Mutations in a minibinder against an EthD domain-containing protein

The target was an EthD domain-containing protein from a Gammaproteobacteria bacterium.

Target sequence: MAKYLFLAFTNPRSAAQEDEFNQWYTQNHVVDVLNVPGFVSARRFRLAPAQFPLADQAHTLRYLALYEMETDDPAATLREVVARVGTADMQYINAFDMDTLQASLFEEIMPLVQAREVQRPPRT

Starting binder: SKEEKYERGELILRLLHKILESAIKNNYPVTEEDIETFERVLARGKKLMKEAGAEDKAEDIVKKIRQLIAELKIELKRREAKKNQ

The predicted pose of the binder on its target:
């Protein structure tokens, strides 16, 4: 089975709803996505204040859900996510801003490498 | 409740609309299975809006969704014709 990262970039609908959005996302939505066959793990991140100085784009999406997927048919796996929209298996709330949602799938082209596995000796 | 059904149906239709707009904008390689899935989700959102007594409020977004699905069907047909060349 091939390995992928599915990245969902999101915002709460409003500042007043941000706590509700984060609670729902972490406690409910992540679980619902992980229950789709092919999803292996999830982590959530918030846009950090420190950014790489060569980026030219405004950072308007403040949250990231990062999912690992392992599947022989990634299109079918993602189609199942869509098929569950609005069912008991994947309900959405008003605090989620669907108008700004961006999502991408990335295929693994290099396995996980830990920094200590590739540390080079100092040059003299 | 009718209020809960309205909220759920409206969210489903808005999310489906966004997915379809993105698929067209990004030249998503749509399949027949994708079309069938989109039509099932559309039917689910429509059913909830009807049960909420709000079918008239969903009319415009349902029309937009159907147009986008029709565009994806045309693209699927074009891609299949290209594969046979």
């Amino acid at each position: 089975m091939a390995k992928y990262l599915f990245l969902a970039f999101t915002n709460p609908r409003s500042a007043a709803q941000e706590d509700e959005f984060n609670q729902w996302y972490t406690q409910n939505h992540v679980v619902d996505v992980l229950n789709v066959p092919g999803f292996v793990s999830a982590r959530r991140f918030r846009l950090a204040p420190a950014q790489f100085p060569l980026a030219d784009q405004a950072h308007t999406l403040r949250y990231l859900a990062l999912y690992e997927m392992e599947t022989d048919d990634p299109a079918a796996t993602l189609r199942e996510v869509v098929a569950r929209v609005g069912t008991a298996d994947m309900q959405y709330i008003n605090a989620f801003d669907m108008d700004t949602l961006q999502a991408s799938l990335f295929e693994e082209i290099m396995p996980l490498v830990q920094a200590r596995e590739v540390q080079r000796p100092p040059r003299t | 409740s009718k209020e809960e059904k309205y909220e759920r149906g409206e969210l489903i239709l808005r999310l489906l609309h966004k997915i379809l707009e993105s698929a067209i904008k990004n030249n998503y390689p749509v399949t027949e299975e994708d079309i069938e899935t989109f039509e099932r989700v559309l039917a689910r959102g429509k059913k909830l809006m009807k049960e909420a007594g709000a079918e008239d409020k969903a009319e415009d977004i349902v029309k937009k969704i159907r147009q986008l699905i029709a565009e994806l069907k045309i693209e699927l047909k074009r891609r299949e014709a290209k594969k046979n060349q």

All structures and effects described here are computed predictions rather than measurements, and real binding may differ.

Trial 1. H17R changed a histidine on the binder's first helix that had no lasting contact with the target. Predicted affinity increased, and this became the working design. The arginine only grazed target D99, but a positive charge near that acid may have helped.

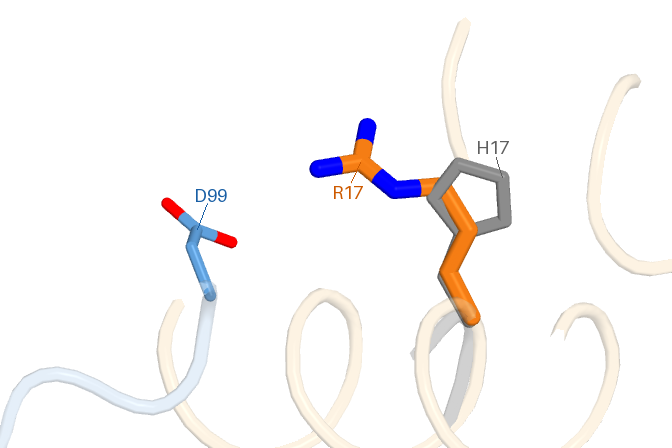
H17R beside target D99, with the old side chain gray, the new one orange and target residues blue. Each close-up shows one of several predicted models, with close polar atoms joined by dashes; the text counts only contacts that most of the models share.

Trial 2. L11N+E21R replaced a leucine lying against target I93, N94 and M98, and a glutamate away from the interface. Predicted binding was improved, and both mutations were kept. N11 hydrogen-bonded to the backbone of target Y92 and still touched M98, while R21 made no stable contact. Binder R17 now formed a salt bridge with target D99, and binder L15 reached target L101. These new interactions may explain the gain, though neither mutation was tested alone.

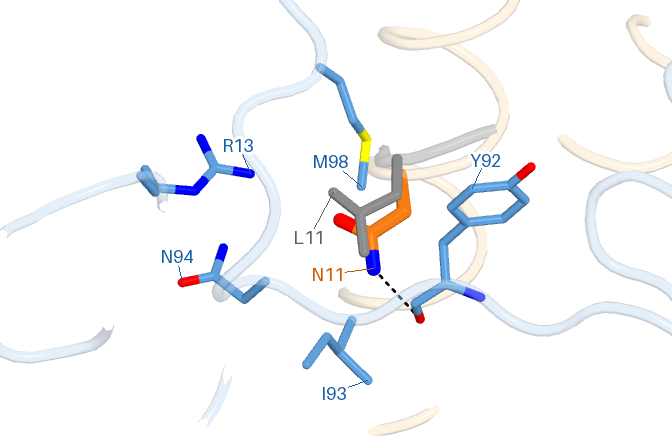
L11N with target Y92, I93, N94 and M98.

Trial 3. Y6L+K18H changed a tyrosine with no steady contact and a lysine resting on target D99, T100 and L101. Predicted binding was essentially unchanged, so the working design stayed. H18 added a contact with target M98 and hydrogen bonds to the backbone of D99 and L101. L6 remained off the interface, and binder L15 lost target L101, perhaps offsetting the new bonds.

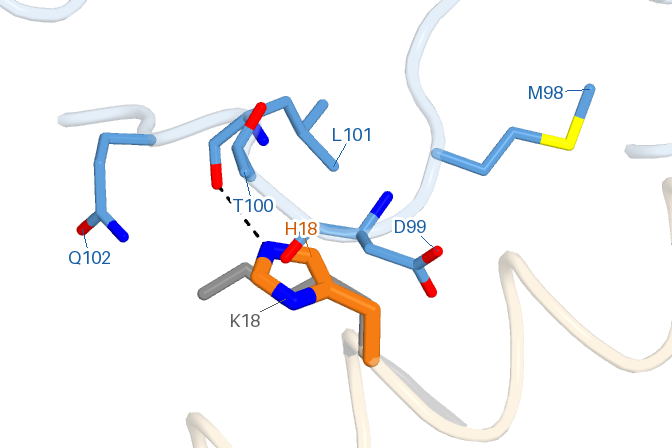
K18H with target M98, D99, T100 and L101.

Trial 4. K18V+I19W replaced the same lysine and an isoleucine that touched target V82. The pair was predicted to be severely damaging. W19 met target V82 and V85, but V18 only brushed M98 and D99. Valine was probably too short to follow this target loop, and the bulky tryptophan may also have fitted poorly.

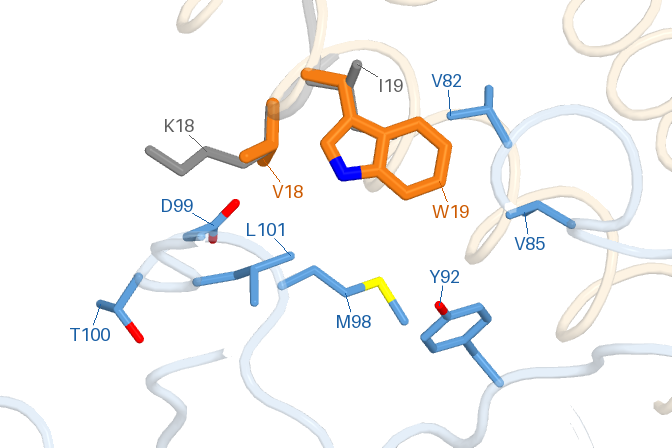
K18V+I19W with target V82, V85 and M98 to L101.

Trial 5. F38L, on the binder's second helix, changed a phenylalanine set against target V82. It was predicted to be tolerated, but was not adopted. The leucine scarcely reached the target valine, suggesting that the ring's contact there contributed little.

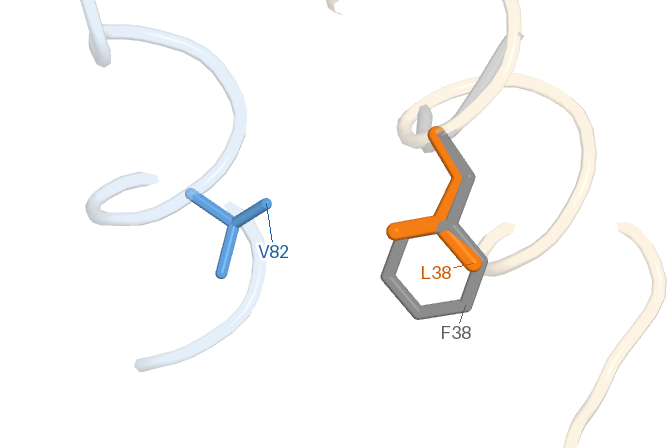
F38L beside target V82.

Trial 6. N11A+L15V shortened the asparagine bonded to the backbone of target Y92 and the leucine nestled among target V85, Y92, M98 and L101. Predicted affinity decreased sharply. A11 touched target Y92 but lost the hydrogen bond and M98, while V15 fell short of L101. The smaller side chains probably left this hydrophobic patch underfilled.

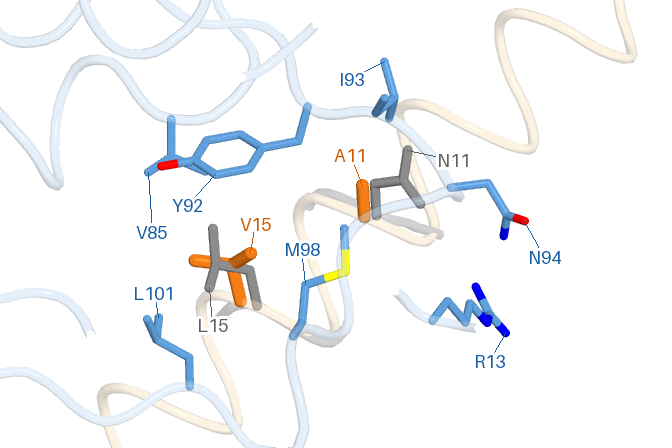
N11A+L15V with target V85, Y92, M98 and L101.

Trial 7. R8Q+R44A removed two arginines. R8 had hydrogen-bonded to target Q91, while R44 had bonded to the backbone of target A83 and V85 and lain along G86 and T87. The variant scored far below the working design. Q8 hardly touched target Q91, A44 had no steady contact, and binder N11 and L15 lost their hold on target Y92. Arginine can donate hydrogen bonds to the free carbonyls at a helix end, so losing R44 was a plausible cause, though R8Q may have contributed.

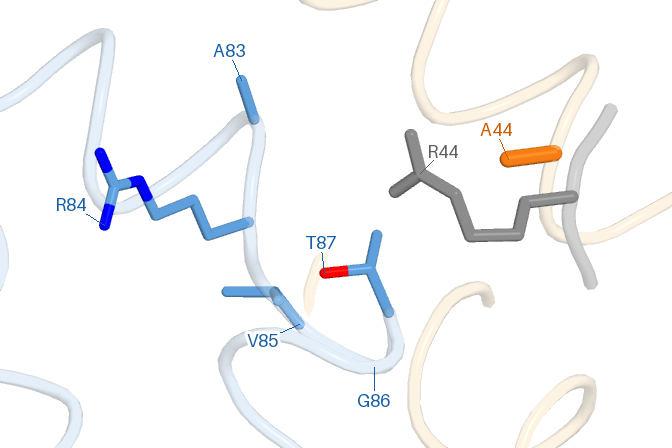
R44A with target A83 to T87.

Trial 8. K18H+T37I revisited the lysine on target D99, T100 and L101, and changed a threonine touching target R79, V82 and A83. The result was expected to be a stronger binder and became the working design. H18 again made its two backbone hydrogen bonds, and this time binder L15 kept target L101. I37 met the same residues as threonine, with a more hydrophobic surface, although binder I19 and V41 eased away from target V82. Since K18H had brought no gain alongside Y6L, the isoleucine may have mattered, alone or with the histidine.

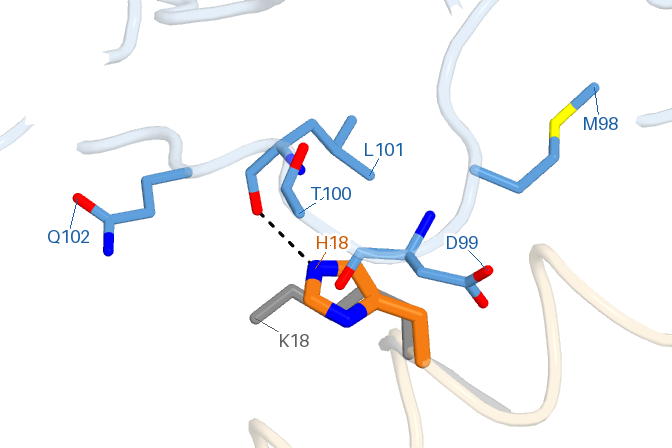
K18H with target M98, D99, T100 and L101.

Trial 9. R17K+I37E replaced the arginine paired with target D99 and the isoleucine on target R79, V82 and A83. Predicted binding was greatly reduced. K17 kept the charge but not the salt bridge. E37 touched target V82 and A83 yet did not pair with R79, so it probably left a charge unsatisfied against a nonpolar surface.

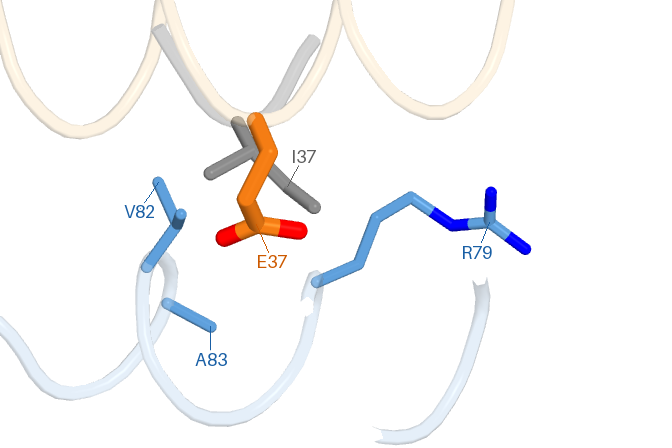
I37E with target R79, V82 and A83.

Trial 10. N11T+L15Y returned to the asparagine bonded to target Y92 and the leucine among target V85, Y92, M98 and L101. This variant was expected to be a weaker binder. T11 touched target Y92 and M98 without the hydrogen bond, and Y15 missed L101. The same two interactions had disappeared in trial 6, suggesting that shape and hydrogen bonding counted for more here than bulk.

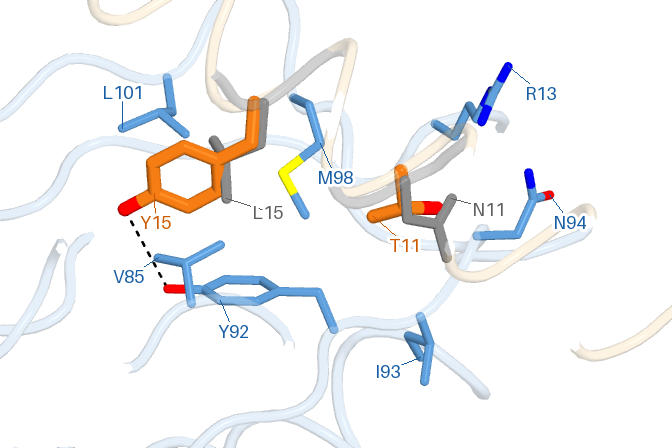
N11T+L15Y with target V85, Y92, M98 and L101.

Trial 11. R17L+R44Y exchanged the arginine bridging to target D99 and the one bonded to the backbone of target A83 and V85. Predicted affinity decreased steeply. L17 had no stable partner, and Y44 touched only target T87. Polar links had gone from both binder helices, and either loss could have been responsible.

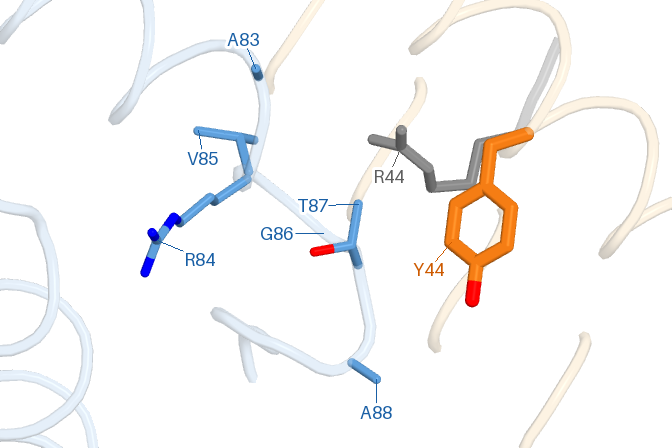
R44Y with target A83 to A88.

Trial 12. D34Y+F38E changed an aspartate salt-bridged to target R79 and the phenylalanine on target V82. The design scored below the working design. Y34 leaned on target R79 without a charge to pair with it, and E38 made only glancing contact with V82. As leucine at 38 had been tolerated with similarly little contact, the lost salt bridge or the new charge seemed the likelier cause.

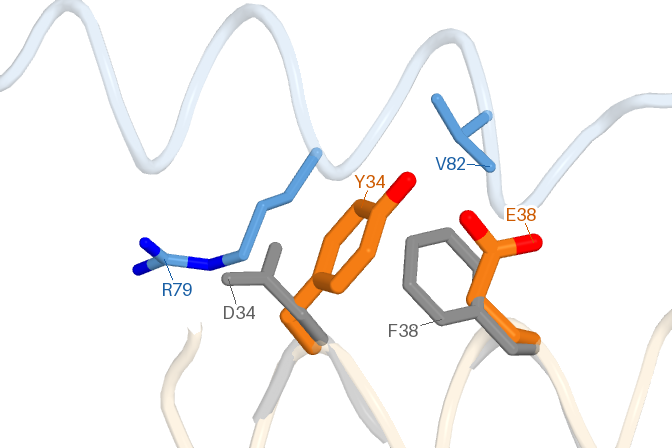
D34Y+F38E with target R79 and V82.

Trial 13. I37M+V41L lengthened the isoleucine on target R79, V82 and A83, and a valine that just skimmed target V82 and V85. The combination was predicted to be highly damaging. L41 pressed against target V82, but M37 lost A83. Binder F38 also lost target V82, and binder L15 and H18 each gave up a contact, so the longer side chains may have shifted the whole binder.

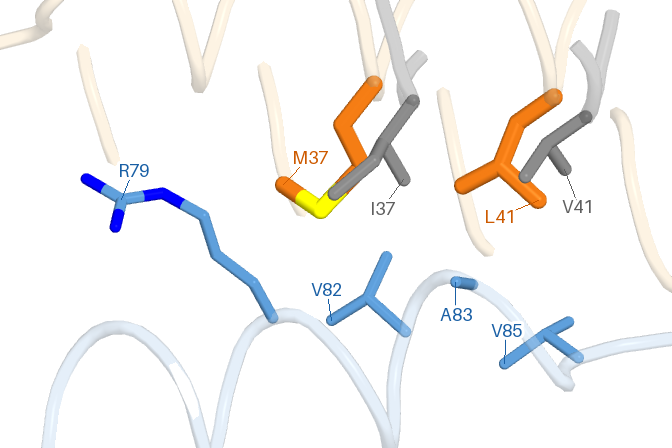
I37M+V41L with target R79, V82, A83 and V85.

Trial 14. R14T replaced an arginine that touched target M98 and formed a salt bridge with D99, but sat near the positive charge of target R13. Predicted binding was about the same, and the mutation was not kept. T14 retained only the M98 contact. Relief from repulsion may have balanced the lost salt bridge.

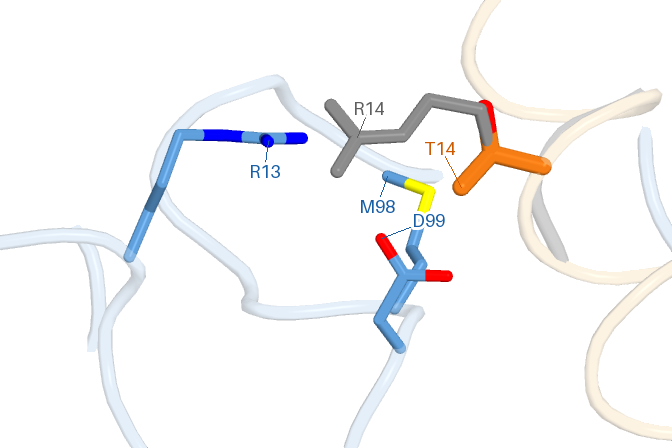
R14T with target R13, M98 and D99.

Trial 15. R44F changed only the arginine that bonded to the backbone of target A83 and V85 and lay along G86 and T87. The variant was expected to be a much weaker binder. F44 touched just target T87, and binder H18 lost target M98. This single mutation showed how much position 44 mattered, most likely through hydrogen bonds that a phenyl ring cannot make.

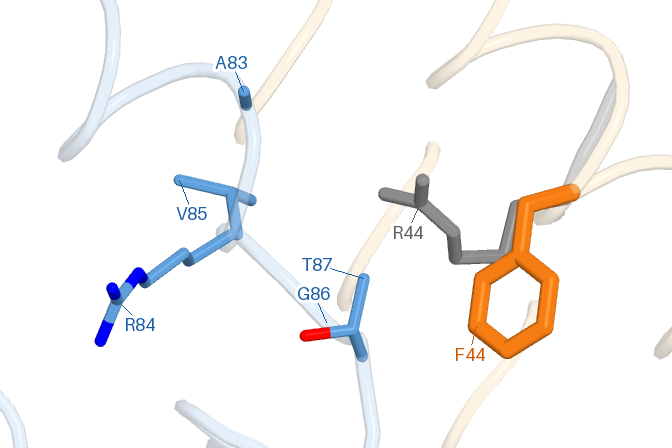
R44F with target A83 to T87.

Trial 16. E33N+D34E altered two acids at target R79, the first resting against it and the second forming a salt bridge. Predicted binding was reduced. Both new residues touched the target arginine, and E34 preserved the salt bridge, so the contacts did not explain the decline.

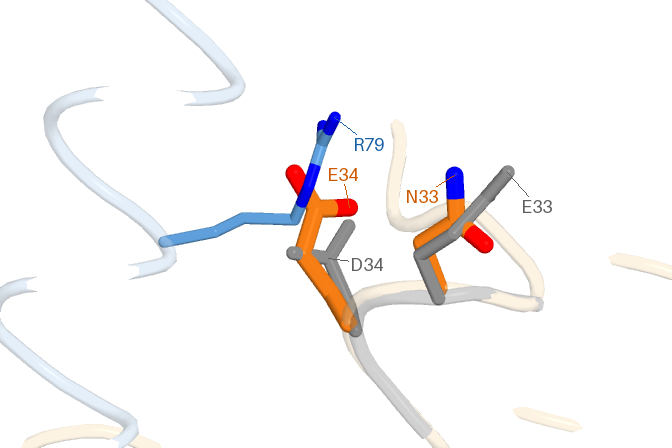
E33N+D34E beside target R79.

Trial 17. R14Q+R44L replaced the arginine at target M98 and D99 and the one bonded to the backbone of target A83 and V85. It scored far below the working design. Q14 kept only target M98, as the tolerated threonine had, while L44 reached only T87. The missing hydrogen bonds at position 44 were again the probable cause.

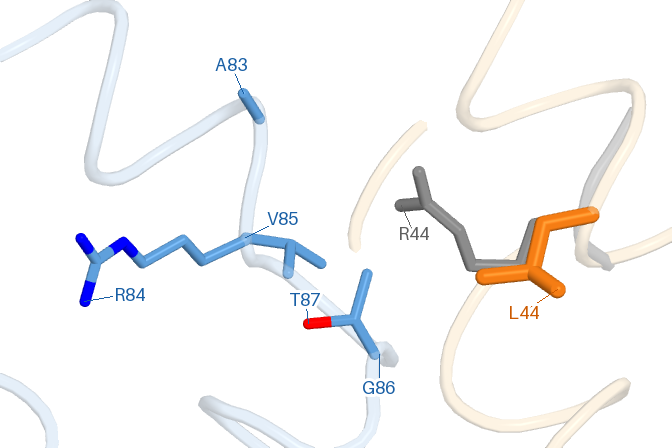
R44L with target A83 to T87.

The best design came from trial 8 and carried L11N+H17R+K18H+E21R+T37I. It scored far above the starting binder, with a confidently predicted interface.

Final binder: SKEEKYERGENILRLLRHILRSAIKNNYPVTEEDIEIFERVLARGKKLMKEAGAEDKAEDIVKKIRQLIAELKIELKRREAKKNQ

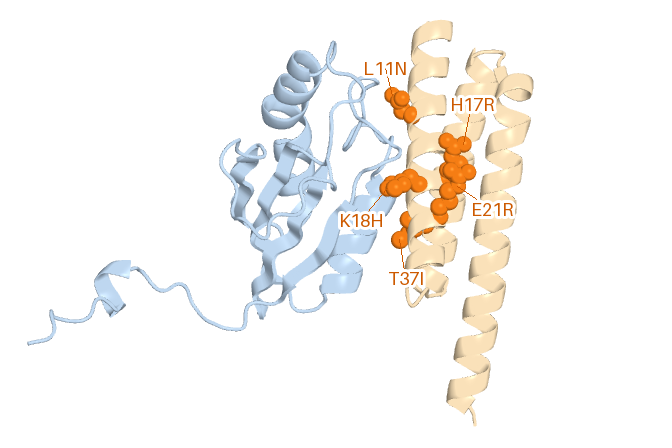
The final complex, with the target pale blue, the binder pale orange and the side chains that differ from the start as orange spheres.

For this target, the predictions favored hydrogen bonds to exposed backbone, arranged around closely fitted hydrophobic contacts. The clearest preference was for arginine at binder position 44, bonding to target A83 and V85. Every variant with alanine, tyrosine, phenylalanine or leucine there was predicted to bind far more weakly.

On the binder's first helix, the predictions favored asparagine at 11 for the backbone of target Y92, leucine at 15 for the patch of target V85, Y92, M98 and L101, and arginine at 17 for target D99. Histidine at 18 reached the backbone of target D99 and L101, although lysine also served. On the second helix, they favored isoleucine at 37 over target V82 and A83, with glutamate at 33 and aspartate at 34 beside target R79. Much of this evidence came from paired mutations, so the individual preferences were less certain.

Binder positions 14 and 38 tolerated threonine and leucine, respectively. The changes to avoid, in these predictions, were losing R44 or R17, resizing L15, placing a charge at 37, shortening 18 while enlarging 19, and lengthening 37 and 41 together.